The target is the T6SS immunity protein Tdi1 C-terminal domain-containing protein from Sandaracinus amylolyticus.

Target sequence: MSFRAYFARVTVSSDEILKDWRWLVGPSREVWRVTTWGDAMLRDRDGSIDLLDLSEGVLLRIGGSEADVERALERVEVQDEWLRASLVDRQARLGMRPGVDECLAYRVPPIFGAGFGPENVEVRPIVPHFAFTGQLMQQVKALPAGTQIARLTVDGNDPGTQAPKRPWWRFW

Starting antibody Fv, numbered sequentially along each chain: VH: QVQLQQSGPELVRPGVSVKISCKGSGYLSNLLYMHWVKQSHAESLEWIGVIRASFNSINYNQKFKDKATMTVDISSSTAYLELARLTSEDSAIYYCARPIRFTGGLAYWGQGTLVTVSS VL: DIVMTQTPKFLLVSAGDKVTITCKASQSVGYDFTWYQQKPGQSPKLLIYYADIRAAGVPDRFTGSGYGTDFTFTISTVQAEDLAVYFCQQYYNNSITFGGGTKVEIK

Backbone model:
Amino acid sequence: MSFRAYFARVTVSSDEILKDWRWLVGPSREVWRVTTWGDAMLRDRDGSIDLLDLSEGVLLRIGGSEADVERALERVEVQDEWLRASLVDRQARLGMRPGVDECLAYRVPPIFGAGFGPENVEVRPIVPHFAFTGQLMQQVKALPAGTQIARLTVDGNDPGTQAPKRPWWRFW
Amino acid sequence: QVQLQQSGPELVRPGVSVKISCKGSGYLSNLLYMHWVKQSHAESLEWIGVIRASFNSINYNQKFKDKATMTVDISSSTAYLELARLTSEDSAIYYCARPIRFTGGLAYWGQGTLVTVSS
Amino acid sequence: DIVMTQTPKFLLVSAGDKVTITCKASQSVGYDFTWYQQKPGQSPKLLIYYADIRAAGVPDRFTGSGYGTDFTFTISTVQAEDLAVYFCQQYYNNSITFGGGTKVEIK
């Protein structure tokens, strides 16, 4: 399967996507691609490409140019590492296929104790998802190492903690 | 191509310390997570702990909290495991390992570092 | 700690046989469950994660199943190259424990 299947269809602007992430990505980076899993590949002024990992709240250098990144993405293991291709394929088999300006996302980031399973995954609009996670990660990264998180507050949302549903997706 | 390269074997005396390195390269050079695993014999894998550079957090298996110290040097893409006050029970192969991003399974393993403690 | 009880400890089989290995967790781990293969002289190799997803490049003869406390790993038609020790592993609640391993030999 072409790695291009793991990019989201995006009509919203870089500024709309990144407004709550500028504390990490700076003023100059622009969105090159949003991945189906709701991460972003950003182009800097020198043409270098960074992966914005929303779940870890980090910016990772992945290539010196778009061409470098696309060449690396021809390898299946790189598609898994950068695009979460196997997880995207799993969710697609369960009927979760994001539309235009939508992505897959963890309902609760696993770092907060939620599992990695399909029961913790949903389709979200890209802009609200990036806004929520950017605000959340900005607060979390400001905390001392080892801090117990009793409650985090972001604009309009708390992190979810719902118990897993029955695994209806296992029938597929 | 091996993407996690560990330091070579160590032969040491009881009571000293050893520091093992694990260097990530290519698309693994961003050390988001690093787990360490001890193998005393063919049928014995024990988790030592995980260091998460992204959240500046470290979780040790309680068994190893007084034995092992994990650190990361992000600028050199190198994780370290230090083992203190070695005894013959510390003789083992030690692996660094990490998952594919957010999959939970340890997909990438170093080649292992043999530590032999002999008097 | 979540204890992983892996059975059997040893299997001697012929090429073409079906191999079945089970692991039981002392408490539910949901789907946070993994199978590894370790051939002699090599590092462990991830075969199956999330209980039933094959890692990239893993042949179809390797399958996993289960949820909660009871997990099964199967090699449908074992081949000579499958001589290895197999380990289960859970990664629920930010801790990792491995099963005691199953040595598979081909006669």

All structures and binding effects here are computed predictions, and however plausible, none has been measured.

The first variant combines heavy-chain N56I and R98N. Asn56, in CDR-H2, rests against target Ala145, and Arg98, in CDR-H3, forms a salt bridge with target Glu81. It is a poorer predicted binder than the start, which remains the running best. The pose shifts, and Ile56 keeps Ala145 while adding a backbone hydrogen bond to target Gly146. Asn98 makes no stable contact, so the lost charge pair is a likely cost.

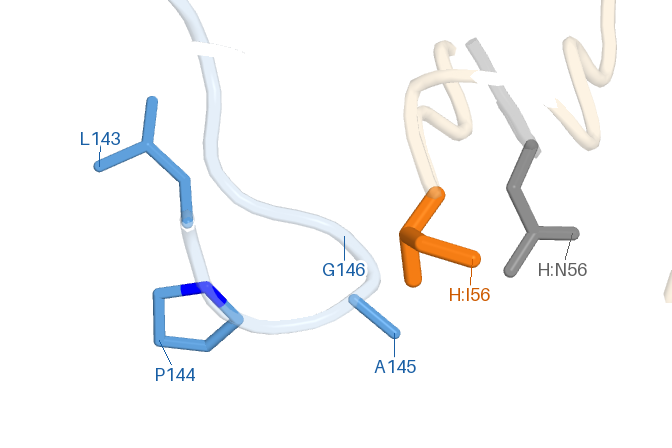
Heavy-chain N56I beside target Leu143, Pro144, Ala145 and Gly146, with the old side chain gray, the new one orange and target residues blue. The close-ups each come from a single predicted structure, whose polar contacts are dashed; the text counts only contacts that most of the models share.

Next come heavy-chain N30I and R98Y. Asn30, in CDR-H1, lies against target Leu60, while Arg98 pairs with target Glu81. This variant ranks far lower. Ile30 still meets Leu60, but Tyr98 finds no lasting partner, and heavy-chain Arg101 loses its hydrogen bond to the target Trp82 backbone. Both variants lacking Arg98 fall, suggesting that this acidic spot favors a positive charge, though neither isolates the edit.

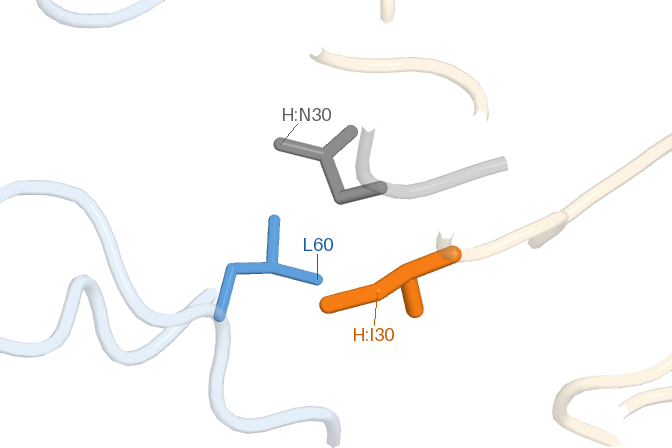
Heavy-chain N30I with target Leu60.

Heavy-chain L28I and P99I alter residues at the margins: Leu28 has no stable target contact, and Pro99, in CDR-H3, only grazes target Glu81. The predicted effect is negative. Each isoleucine touches as little as the residue it replaces, and the light chain even gains some packing, so the contacts do not explain the drop.

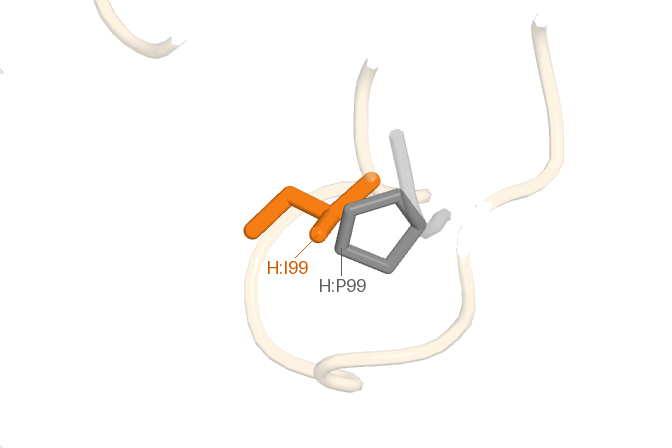
Heavy-chain P99I, with no target residue near enough to draw.

Another variant makes heavy-chain P99T and T103S, both in CDR-H3, where Pro99 brushes target Glu81 and Thr103 brushes target Leu87. It ranks higher and becomes the running best, carrying both edits forward. Thr99 still skims Glu81, and Ser103 now skims target Phe116. Elsewhere, heavy-chain Arg101 gains packing on target Leu51, and light-chain Tyr50 on target Arg90. These small polar residues may let the loop settle better, but their contributions cannot be separated.

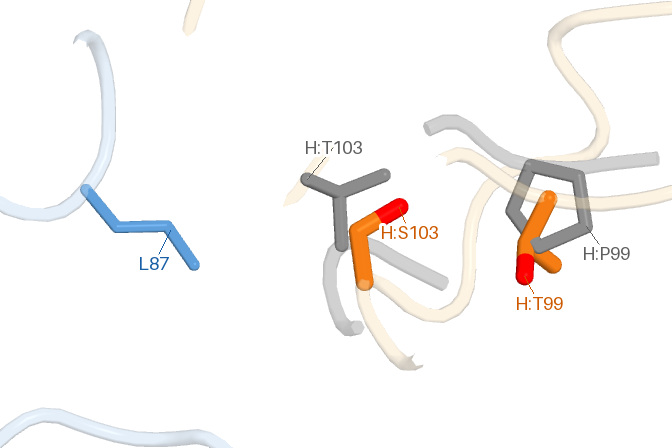
Heavy-chain T103S and P99T, shown with target Leu87.

Heavy-chain F102V is paired with light-chain Y92P. Phe102, in CDR-H3, sits against target Ser55, Glu56, Ile111 and Phe116, while Tyr92, in CDR-L3, has no regular partner. The result is a much poorer predicted binder. Val102 reaches only Glu56 and Phe116, the pose moves, and heavy-chain Ile100 leaves target Asp80. Valine is probably too small to fill the ring's space, although Pro92, also without contacts, could distort its own loop.

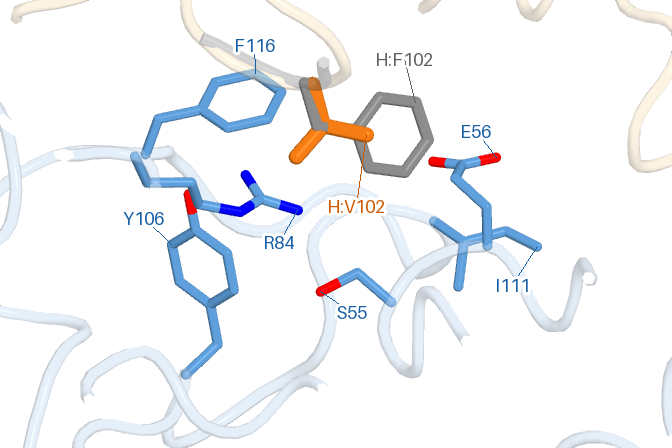
Heavy-chain F102V among target Ser55, Glu56, Arg84, Tyr106, Ile111 and Phe116.

Light-chain Y50T and I96K follow. Tyr50, in CDR-L2, leans on target Leu87, Arg90 and Phe116, and Ile96, in CDR-L3, makes no consistent contact. The predicted effect is positive, and both edits join the running best. Thr50 forms a backbone hydrogen bond to Arg90, and Lys96 hydrogen-bonds to the target Arg170 backbone. Light-chain Tyr49 now packs on Leu87, and light-chain Tyr31 on target Gly117 and Glu119. Removing a bulky ring may let its neighbors approach, while lysine's length may also help.

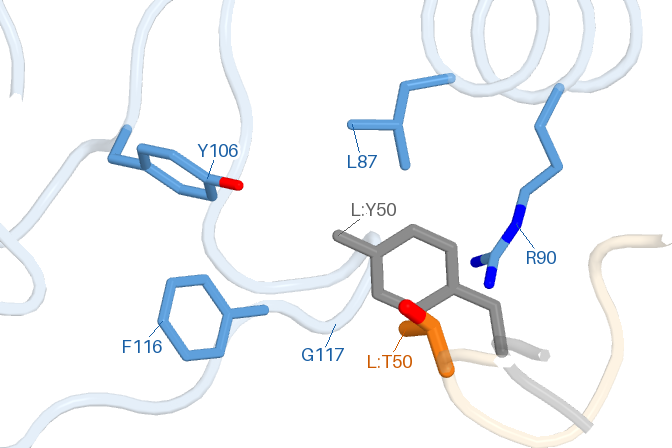
Light-chain Y50T with target Leu87, Arg90, Tyr106, Phe116 and Gly117.

The next pair is heavy-chain Y33L and light-chain Y91R. Tyr33, in CDR-H1, contacts target Glu56, and Tyr91, in CDR-L3, contacts target Phe116. The variant ranks about level with the running best and is not kept. Both new residues merely graze target Trp172. Heavy-chain Ser54 loses its hydrogen bond to Glu56, but heavy-chain Asn30 gains one to the target Arg61 backbone, and heavy-chain Phe102 picks up target Val58. Gains and losses appear to cancel.

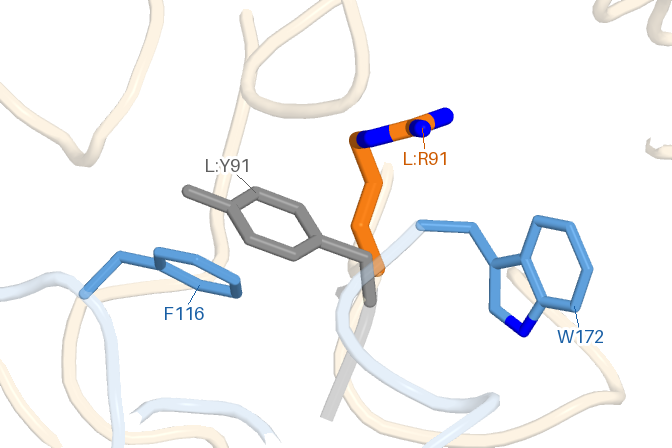
Light-chain Y91R with target Phe116 and Trp172.

Heavy-chain N59R comes with light-chain Y31W. Asn59, in CDR-H2, hardly reaches target Trp169, whereas Tyr31, in CDR-L1, covers target Gly117, Pro118 and Glu119. The predicted effect is neutral, and neither edit is carried forward. Arg59 only skims Trp169 and Trp172, and Trp31 retains Gly117 and Pro118. Either aromatic ring seems able to lie against this target loop.

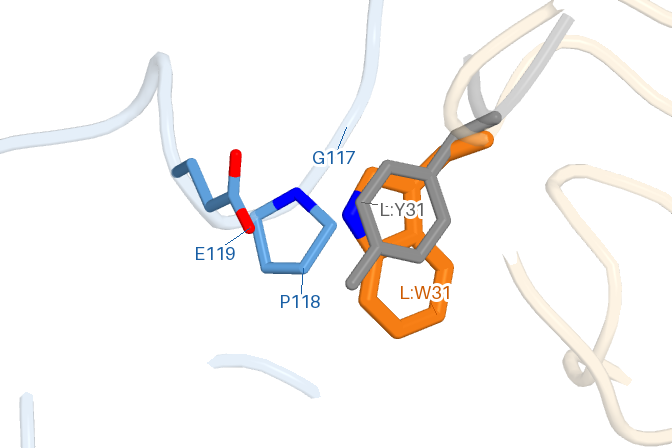
Light-chain Y31W against target Gly117, Pro118 and Glu119.

Now take heavy-chain S54T with light-chain Y49A. Ser54, in CDR-H2, hydrogen-bonds to target Glu56 and, through its backbone, to target Lys141. Tyr49, a framework residue, rests on target Leu87. This variant ranks much lower. Thr54 loses those bonds and only brushes target Val58 and Lys141, Ala49 has no stable contact, and heavy-chain Tyr33 and Phe55 come off Glu56. Threonine's extra methyl may crowd a tight site, while alanine looks too short to reach Leu87.

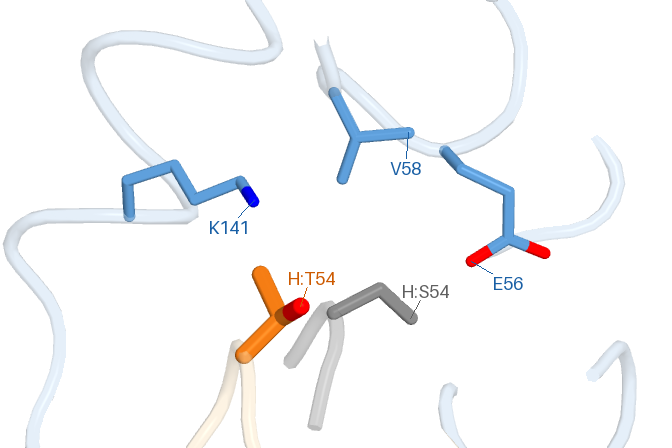
Heavy-chain S54T near target Glu56, Val58 and Lys141.

Heavy-chain R52Y and I100Q are tried together. In the running best, Arg52 of CDR-H2 forms a salt bridge with target Glu56 and lies against target Trp172, while Ile100 of CDR-H3 packs on target Asp80. The predicted effect is strongly negative. Neither replacement holds a contact, the pose shifts, and heavy-chain Ser54 loses its bond to Glu56. Tyrosine cannot balance that glutamate's charge, a plausible cause alongside the lost packing at Asp80.

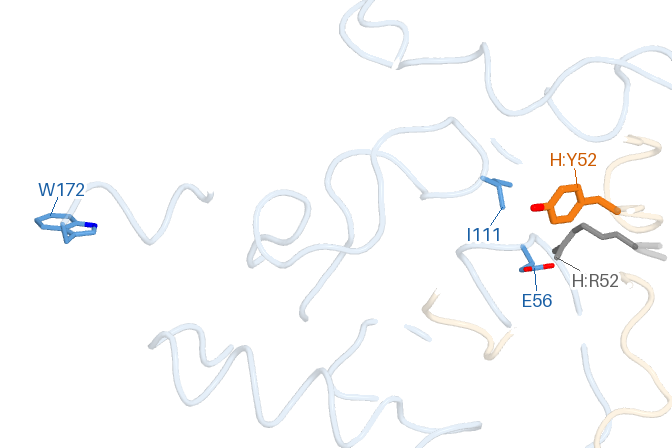
Heavy-chain R52Y with target Glu56, Ile111 and Trp172.

Heavy-chain I100P and light-chain Y49M replace the residues lying on target Asp80 and Leu87, respectively. The variant is a far poorer predicted binder. Pro100 just grazes target Glu81, and Met49 just grazes target Ser86. Heavy-chain Arg101 also stops packing on Glu81, and heavy-chain Phe102 trades target Ser55 and Glu56 for Leu87. Proline's restricted backbone may misplace these important neighbors.

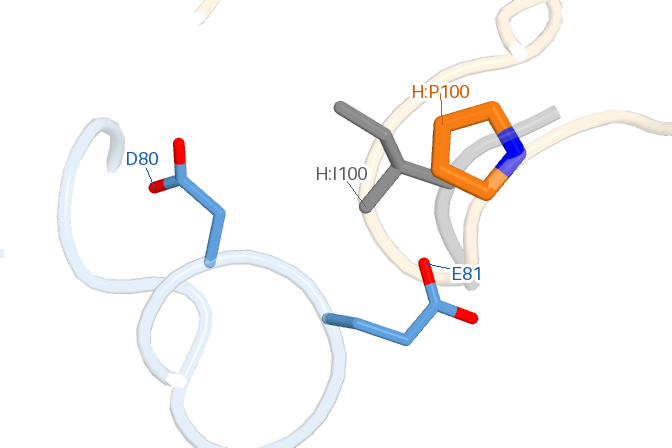
Heavy-chain I100P beside target Asp80 and Glu81.

Then come heavy-chain R101A and light-chain Y31L. Arg101, in CDR-H3, forms salt bridges with target Asp39 and Asp53, hydrogen-bonds to the backbone of target Glu81 and Trp82, and packs on target Leu51, despite the like charge of target Arg84 nearby. Tyr31 covers target Gly117 through Glu119. The variant ranks far lower. No reliable binding arrangement emerges, so new contacts cannot be described. Losing the arginine from its acidic pocket is the likeliest cause, though the missing ring may contribute.

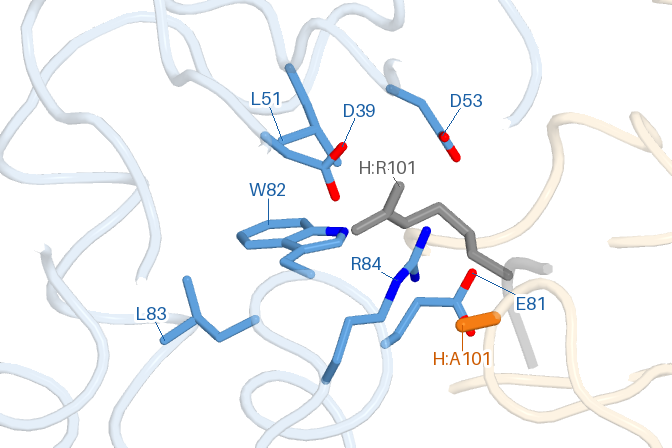
Heavy-chain R101A among target Asp39, Leu51, Asp53, Glu81, Trp82, Leu83 and Arg84.

Light-chain Y49M returns, this time with heavy-chain V50R. Tyr49 rests on target Leu87, and Val50, in CDR-H2, on target Trp172. The predicted effect is negative. Arg50 finds no stable partner, Met49 again only skims target Ser86, and light-chain Asp52 loses its salt bridge to target Arg90. Every variant replacing Tyr49 drops, which hints that its ring matters, although each carries a second edit.

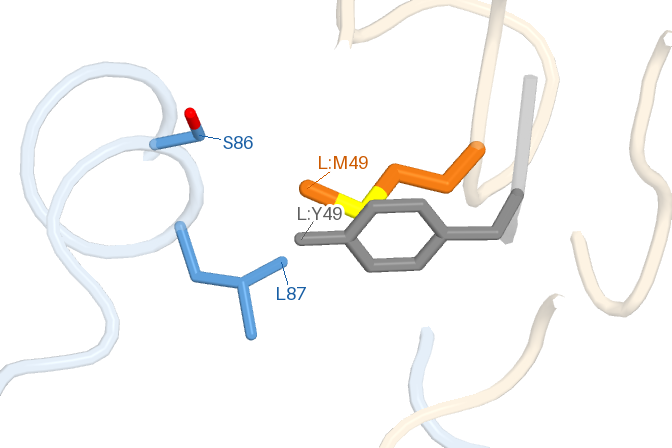
Light-chain Y49M near target Ser86 and Leu87.

Heavy-chain F55K and R101K put lysine at two well-connected positions. Phe55, in CDR-H2, contacts target Glu56, Ile111, Met137, Val140, Lys141 and Trp172, and Arg101 bridges target Asp39 and Asp53. This is a much poorer predicted binder. Lys55 leaves that largely hydrophobic patch, bonding to the Glu56 backbone and touching target Trp168, while Lys101 keeps only Asp53. Charge alone seems insufficient at position 101, where arginine's broad guanidinium can engage several partners at once.

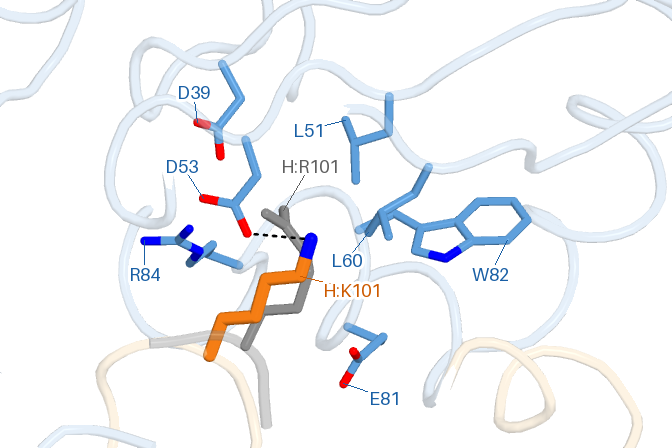
Heavy-chain R101K with target Asp39, Leu51, Asp53, Leu60, Glu81, Trp82 and Arg84.

Heavy-chain I100V and F102T shrink the residues flanking Arg101. Ile100 meets target Asp80, and Phe102 meets target Ser55, Glu56, Pro110 and Phe116. The variant ranks lower. In a shifted pose, Val100 only brushes target Glu81, Thr102 packs on target Arg84 instead, and heavy-chain Arg98 loses its salt bridge. As with F102V, smaller side chains probably leave CDR-H3 poorly seated.

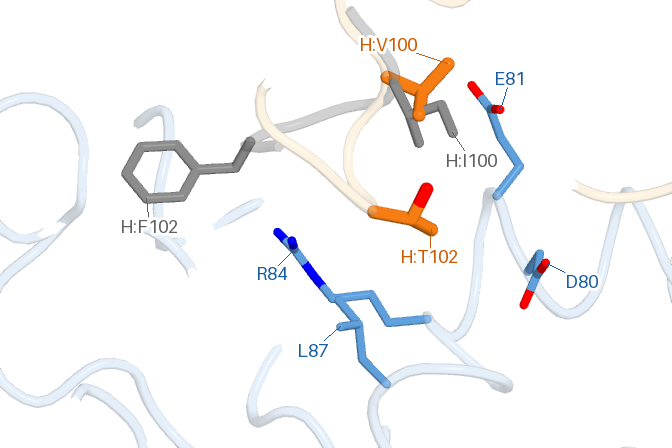
Heavy-chain F102T and I100V with target Asp80, Glu81, Arg84 and Leu87, the old binder laid onto the new pose.

Heavy-chain Y33H is combined with light-chain I53V. Tyr33 contacts target Glu56, and Ile53, in CDR-L2, lies on target Ser86, Leu87 and Arg90. The variant is a better predicted binder and becomes the running best. His33 only grazes Glu56, while Val53 keeps isoleucine's partners. Light-chain Thr50 adds a hydrogen bond to Arg90 and packing on target Phe116, and light-chain Arg54 gains a backbone hydrogen bond to Ser86. The shorter valine may let CDR-L2 sit closer, though His33 could share the credit.

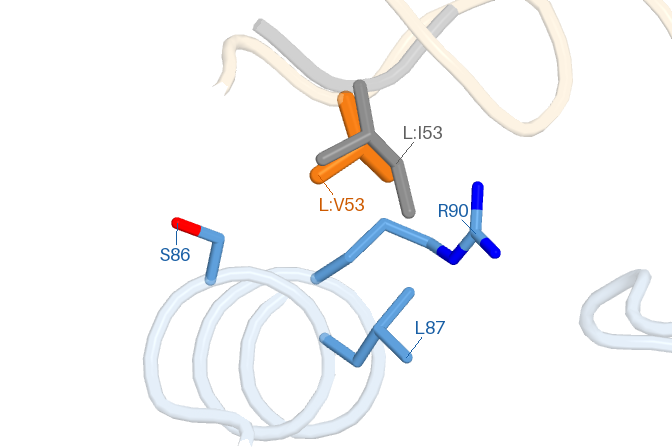
Light-chain I53V against target Ser86, Leu87 and Arg90.

That variant is the overall best, carrying heavy-chain Y33H, P99T and T103S and light-chain Y50T, I53V and I96K. It is a far better predicted binder than the start, with a confidently modelled interface.

Final sequence: VH: QVQLQQSGPELVRPGVSVKISCKGSGYLSNLLHMHWVKQSHAESLEWIGVIRASFNSINYNQKFKDKATMTVDISSSTAYLELARLTSEDSAIYYCARTIRFSGGLAYWGQGTLVTVSS VL: DIVMTQTPKFLLVSAGDKVTITCKASQSVGYDFTWYQQKPGQSPKLLIYTADVRAAGVPDRFTGSGYGTDFTFTISTVQAEDLAVYFCQQYYNNSKTFGGGTKVEIK

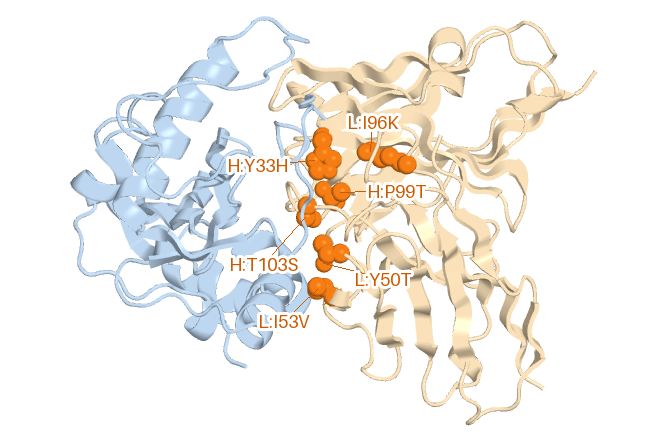
The final complex, with the target pale blue, the binder pale orange and side chains that differ from the start as orange spheres.

Since every variant pairs two edits, the preferences at single positions remain inferences. The predictions favor heavy-chain arginines facing the target's acidic residues: Arg101 at Asp39 and Asp53, Arg98 at Glu81, and probably Arg52 near Glu56. They favor aromatic rings at heavy-chain Phe55, against target Ile111, Met137 and Val140, and at Phe102, against target Pro110, Ile111 and Phe116. Heavy-chain Ser54 suits hydrogen bonding to target Glu56, and Ile100 supplies packing on target Asp80.

On the light chain, the predictions favor Tyr49 on target Leu87, an aromatic at position 31 over target Gly117 and Pro118, and compact Thr50 and Val53 beside target Arg90, which pairs with light-chain Asp52. The predicted gains come from edits around the heavy-chain anchors and in the light chain, with those anchors left intact. What to avoid, by these predictions, is replacing the anchoring arginines, even with lysine at position 101, shrinking or charging the phenylalanine positions, enlarging heavy-chain Ser54, or giving up heavy-chain Ile100 or light-chain Tyr49.